The target is an HTH cro/C1-type domain-containing protein.

Target sequence: MKLNIEKAKSLRKKRGYSQAYVGDYLGYSTKSAYSQLESGKRQPSIYRLGLLSKLYDVTVDELVEG

Starting nanobody, numbered sequentially along its chain: QLQLVESGGGLVQPGGSLRLSCEASGSTFDDYAFAWYRQAPGKQRELVAWITSGGRTGYADSVKGRFTISRDNAKNTVYLQMNSLRPEDTAIYYCAASLVDAEDANMHWGKGTPVTVSS

Backbone model:
Amino acid sequence: MKLNIEKAKSLRKKRGYSQAYVGDYLGYSTKSAYSQLESGKRQPSIYRLGLLSKLYDVTVDELVEG
Amino acid sequence: QLQLVESGGGLVQPGGSLRLSCEASGSTFDDYAFAWYRQAPGKQRELVAWITSGGRTGYADSVKGRFTISRDNAKNTVYLQMNSLRPEDTAIYYCAASLVDAEDANMHWGKGTPVTVSS
């Protein structure tokens, strides 16, 4: 399973969140770490995936593909 | 490939305690971050607690102060100590694991262990 990057982008934009805001919520120390998730260069850890689902108020299953 | 097997679930009265175990096999345990998720009937699967490969922990607000996650790298096992259990803690509890910063890393899930909290 991998992060569904199109779904993640859509949910972030729907909420009006910046990448910096989401990256900080996930506990990343740099802004570029979250942008790498949305570009597909990086996969979130299992706990960051859970944090992201809570932030976007969706299930983990909605955030993954494959 | 990493395999995860949970145990320790069961029926317990409100205010009681359970300790869940997640035994991992098939890969280098120390490199993985682990999490406990739970899913109550008709509800979304939710993150409960996590522990990084370096041993840092975190908790959902609903369980802070009651649940403790730990890892024993010598036994390739992750634990969830659950104290002061409430009926709303009733769920199937899943152990999950992933590597960090892997482009094509997969997420690994156990089959779950049921926990019922009722009088």

All structures and binding effects described here are computed predictions rather than measurements.

The first design pairs W50->V in CDR2 with E103->Y in CDR3, and is predicted to stick less tightly than the starting nanobody, which remains the working design. Binder W50 rests against target Y47 and L51, while E103 only grazes the target. Valine probably covers that patch less well, but the variant has no reliable pose to check.

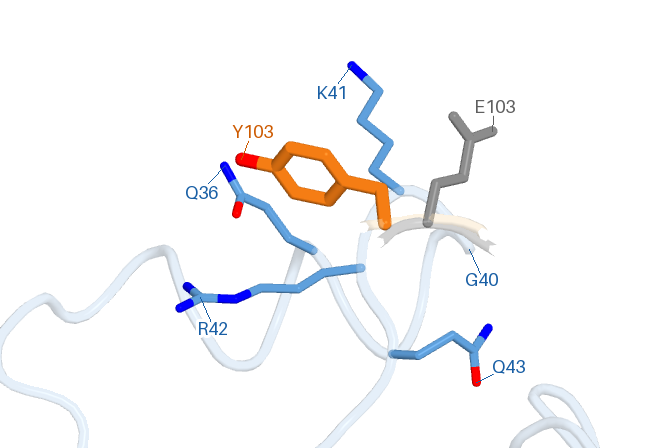
E103->Y near target G40, K41 and Q43, with the old side chain gray, the new one orange and target residues blue. Dashes in these pictures mark polar contacts in a single prediction; the discussion ignores those that don't recur across predictions.

Against the target, a design with A33->L, L99->S and E103->Y is expected to perform worse than the working design. Binder A33, in CDR1, lies against target Y47, and the other two positions make only faint contact. Leucine may crowd that tyrosine, though the swaps cannot be judged separately.

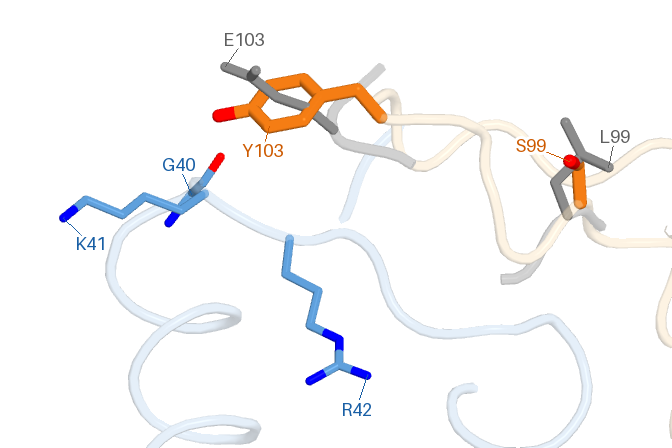
E103->Y and L99->S overlaid on the earlier pose, with target G40, K41 and R42.

With D104->T alone, predicted binding deteriorates relative to the working design. This CDR3 aspartate merely brushes target K2, and the variant cannot be placed with confidence, so the contacts do not explain the loss.

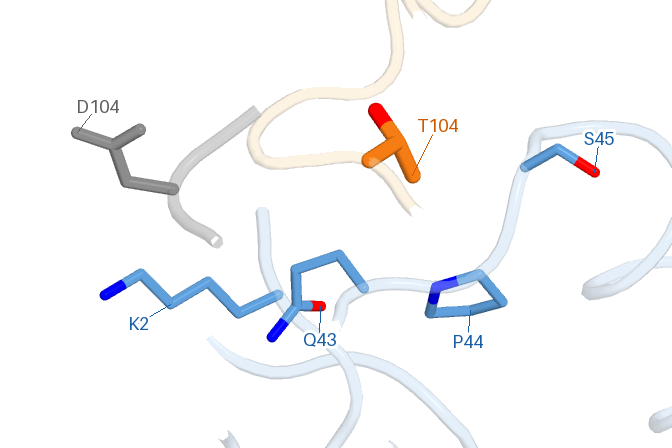
D104->T overlaid on the earlier pose, near target K2 and Q43.

Put simply, A35->I, A96->I and S98->Y together loosen the modelled grip. All three original binder residues touch target I46, and S98 also hydrogen-bonds to its backbone. No dependable pose emerges, but three bulkier side chains plausibly take up the space this isoleucine needs.

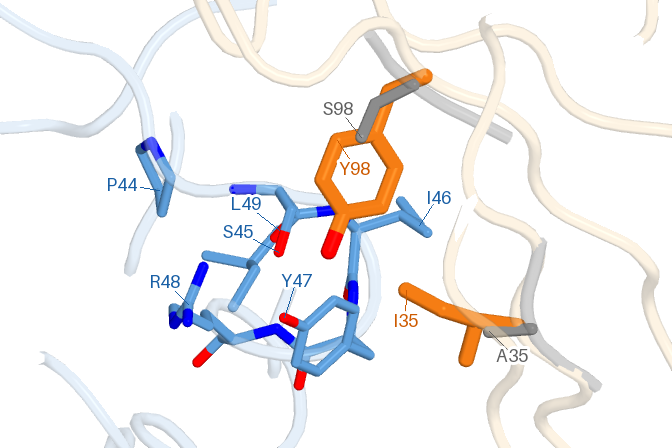
S98->Y and A35->I on the earlier pose, with target S45, I46 and Y47.

The form carrying T52->R, A96->L and D104->I performs worse than the working design in prediction. Binder T52, in CDR2, sits against target Y47, and binder A96 against target I46. Enlarging both could disturb the fit around these neighbors, although the new arrangement is uncertain.

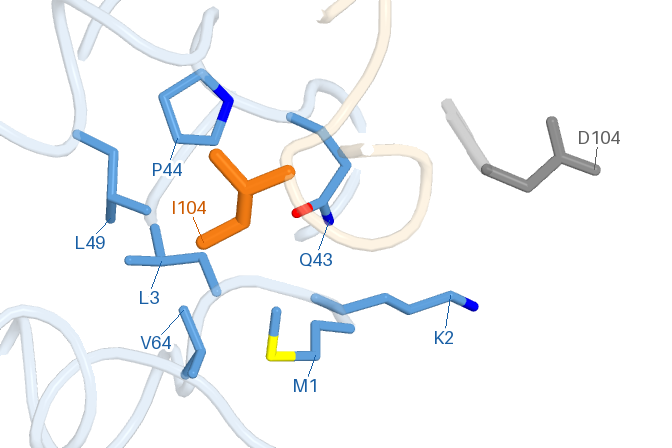
D104->I on the earlier pose, near target M1, K2 and Q43.

For A96->R, L99->Y and N106->D, all in CDR3, computed binding declines. Of the original residues, only A96 makes firm contact. Putting a long, charged arginine beside hydrophobic target I46 is a likely cost, though there is no trustworthy pose to confirm it.

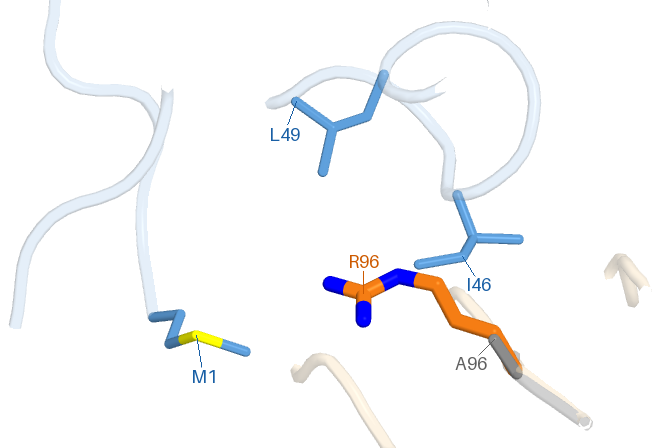
A96->R superimposed on the earlier pose, with target M1, I46 and L49.

Combining A96->M, A102->W and N106->Y is predicted to make the binder stick less tightly. Binder A102 and N106 only skim target Q43 and M1, respectively. Methionine suits target I46 chemically, so if position 96 contributes to the loss, size is the likelier problem.

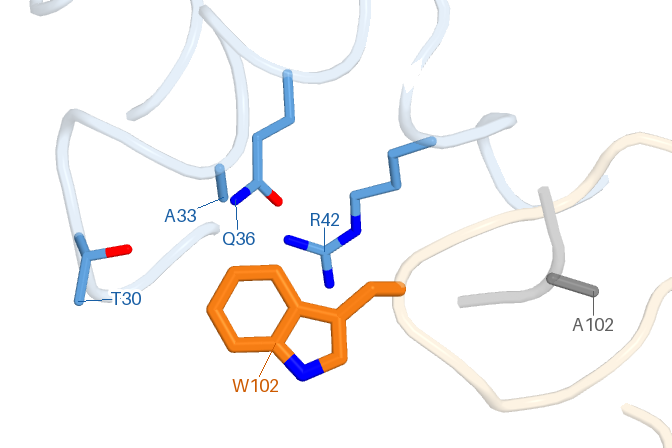
A102->W superimposed on the earlier pose, near target Q36 and R42.

The design with A33->L, E103->H and D104->R is expected to fare worse than the working design. It again puts leucine beside target Y47, and it removes two acidic side chains near target K41 and K2. Crowding or charge could matter, but the complex is too uncertain to tell.

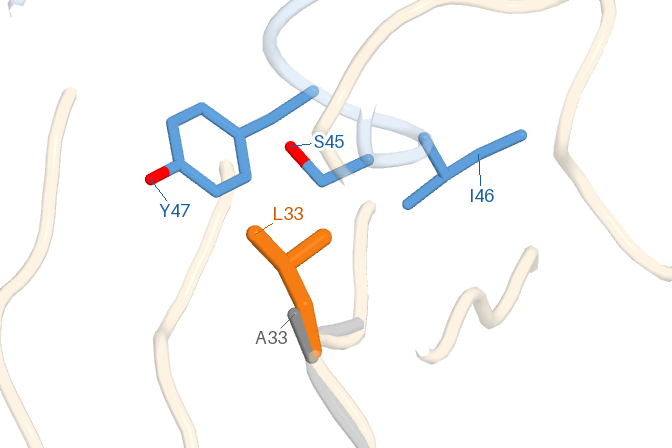
A33->L laid onto the earlier pose, with target S45, I46 and Y47.

With A102->P and A105->G, modelled binding weakens. Both binder alanines lightly touch target Q43, so there is little direct contact to lose. Proline restricts a backbone and glycine frees it, which suggests an effect on the shape of CDR3.

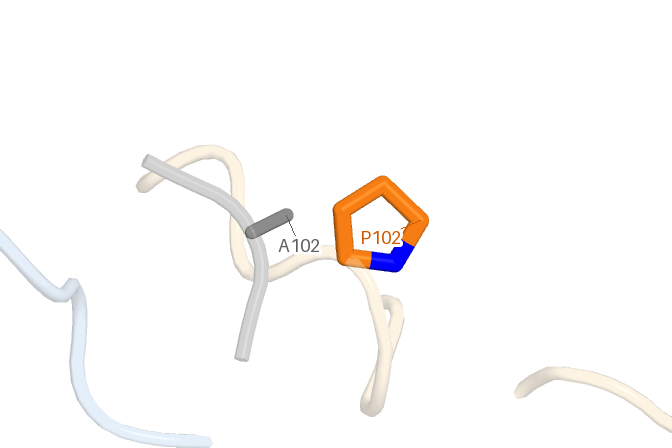
A102->P laid onto the earlier pose, with no target residue close enough to draw.

Together, S98->G and D101->L make the predicted hold less tight. Binder S98 nestles against target S45 and I46, while binder D101 lies at the edge of target R42 and Q43. Losing the serine's fit or the aspartate's charge could each contribute, but the new contacts are unresolved.

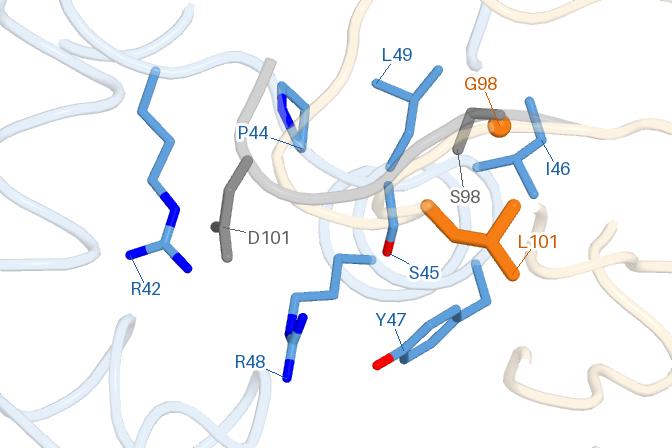
D101->L and S98->G on the earlier pose, with target R42, S45, I46 and R48.

Against the target, the D104->E form is predicted to perform on a par with the working design. The longer side chain keeps its charge and trades a glancing contact with target K2 for one with Q43. The swap is not kept, and the starting nanobody remains the working design.

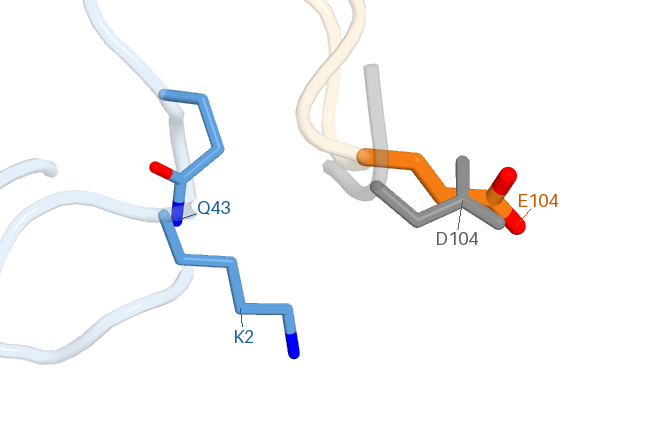
D104->E with target K2 and Q43.

For W50->M with D101->W, computed binding deteriorates, and no convincing pose is found. Methionine lacks the broad ring that binder W50 lays against target Y47 and L51, while tryptophan at 101 replaces a small acid near target R42. Either change could be responsible.

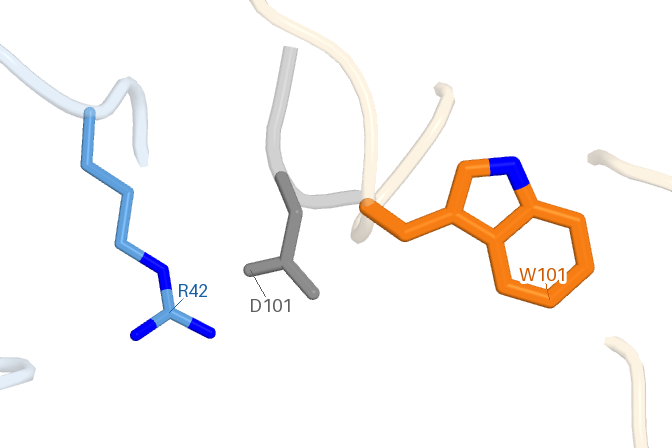
D101->W overlaid on the earlier pose, beside target R42.

Put simply, V100->E makes this binder stick more tightly in prediction. The CDR3 valine has no steady partner, whereas glutamate lies against target Y47 and hydrogen-bonds to it, probably thanks to its longer reach and polar tip. Elsewhere, binder A105 gains contact with target K2, and binder W109 loses target M1. This becomes the working design.

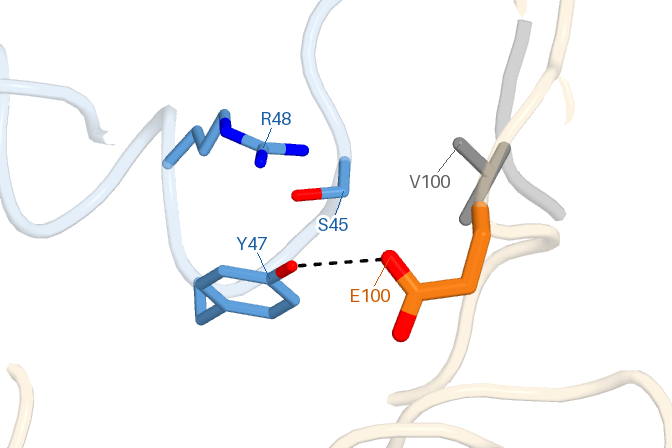
V100->E with target S45, Y47 and R48.

The form with A35->P, T52->A and S98->Y is expected to perform far worse than the new working design. It has no reliable pose, but each swap carries a risk. Proline may distort the binder's strand, alanine shortens a side chain touching target Y47, and tyrosine may crowd target S45 and I46.

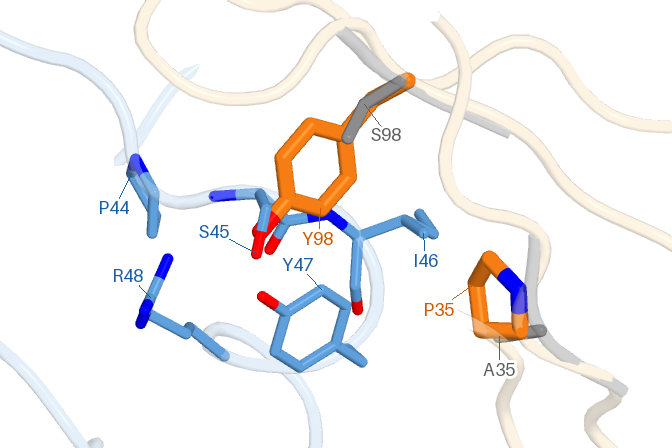
S98->Y and A35->P on the earlier pose, with target S45, I46 and Y47.

With A96->L and D101->V, predicted binding falls steeply. Before the swaps, binder A96 meets target I46 and binder D101 grazes target R42; afterward the contacts are uncertain. Every enlargement of A96 so far accompanies a loss, suggesting limited room, though none is tested alone.

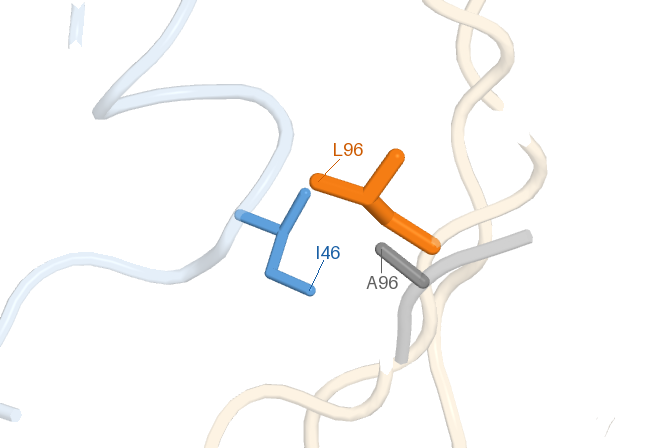
A96->L beside target I46.

Pairing A33->S with M107->Y tightens the modelled grip. Binder S33 keeps the contact with target Y47. In CDR3, Y107 retains methionine's contacts with target I46 and L49, reaches M1 and hydrogen-bonds to the backbone of P44, although binder A105 loses target K2. Tyrosine's ring and hydroxyl offer a plausible explanation, but the serine may also help. Both swaps join the working design.

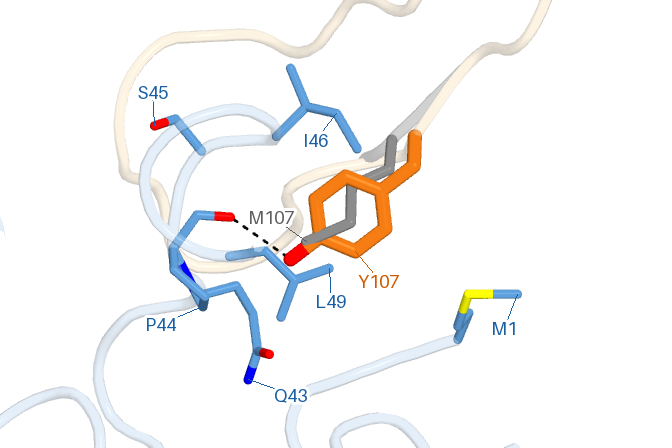
M107->Y with target M1, P44, I46 and L49.

Against the target, the design with S33->D, L99->Y and D104->Y is predicted to outperform the working design. Binder D33 stays against target Y47 and adds a hydrogen bond to target S45, whose hydroxyl is a natural partner for aspartate. Binder S98 also shifts from simply touching that serine to hydrogen-bonding with it. The new tyrosines make only faint contact, so the polar bonds are the likelier, though unproven, source of the gain. All three swaps are kept.

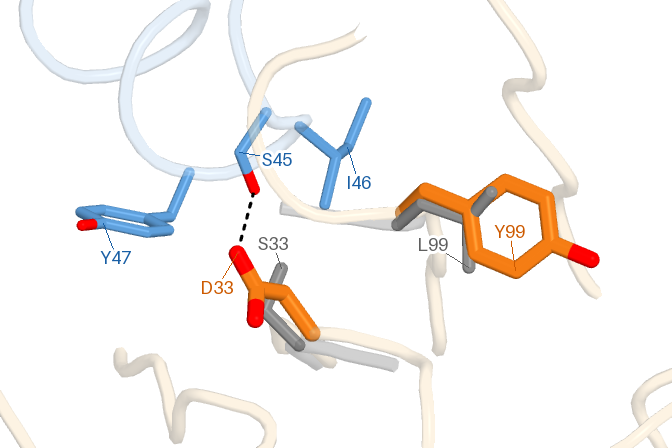
S33->D and L99->Y with target S45, I46 and Y47.

For A102->Y with Y107->M, computed binding deteriorates sharply, and neither swap is kept. Methionine preserves the contacts with target M1, I46 and L49 but loses the hydrogen bond to P44. Binder position 102 exchanges a backbone hydrogen bond with target Q43 for contact with R42.

Nearby, binder D101 loses target Y28 and P44 while gaining a backbone bond to Q43, and binder E100 gains contact with target S45 and a salt bridge to R42. These new contacts apparently fail to compensate, and the cost cannot be assigned to one swap.

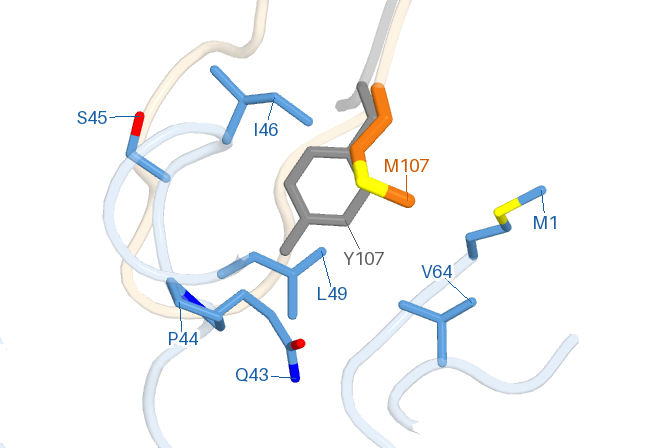
Y107->M with target M1, P44, I46 and L49.

The best design overall carries A33->D, L99->Y, V100->E, D104->Y and M107->Y. It has a confidently modelled interface and is predicted to bind far better than the start.

Its sequence: QLQLVESGGGLVQPGGSLRLSCEASGSTFDDYDFAWYRQAPGKQRELVAWITSGGRTGYADSVKGRFTISRDNAKNTVYLQMNSLRPEDTAIYYCAASYEDAEYANYHWGKGTPVTVSS

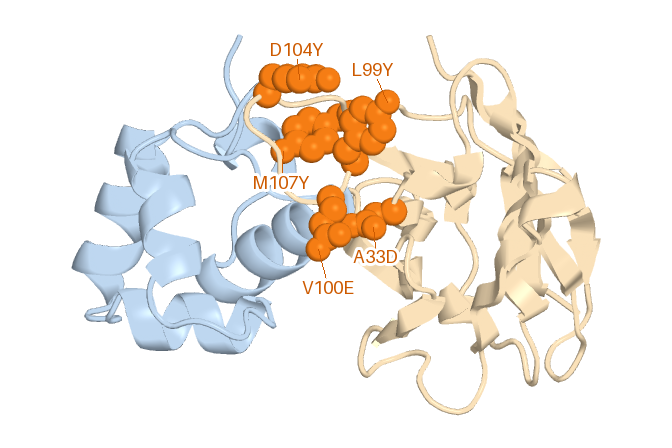
The whole final complex, with the target pale blue, the binder pale orange and side chains that differ from the start as orange spheres.

The predictions favor a binder that fits closely around target I46 and Y47. Binder A96, S98, Y107 and W109 surround the isoleucine, while D33, L47, W50 and T52 meet the tyrosine. This points to small side chains at 96 and 98, with broad aromatic ones at 50 and 107. In the unvaried framework, binder Y37 hydrogen-bonds to the backbone of target I46 and G50, and binder Q44 touches target T59.

Around that core, the predictions favor hydrogen-bonding side chains: aspartate at 33 and serine at 98 for target S45, and tyrosine at 107 for the backbone of target P44. In the best design, binder D101 bonds to target Y28, R42 and S45 and forms a salt bridge with R48, while binder A102 pairs its backbone with that of target Q43. Glutamate at 100 is the only swap that improves predicted binding when tested alone, although its bond to target Y47 is not among the final contacts. Binder position 104 follows no simple rule, since threonine does worse, glutamate is neutral and tyrosine appears in the best design.

The predictions argue against bulk at binder positions 96 and 98, leucine at 33, hydrophobic replacements for D101, and replacing A35, W50, T52 or A102. Each of these cautions comes from combined swaps, so each remains an inference.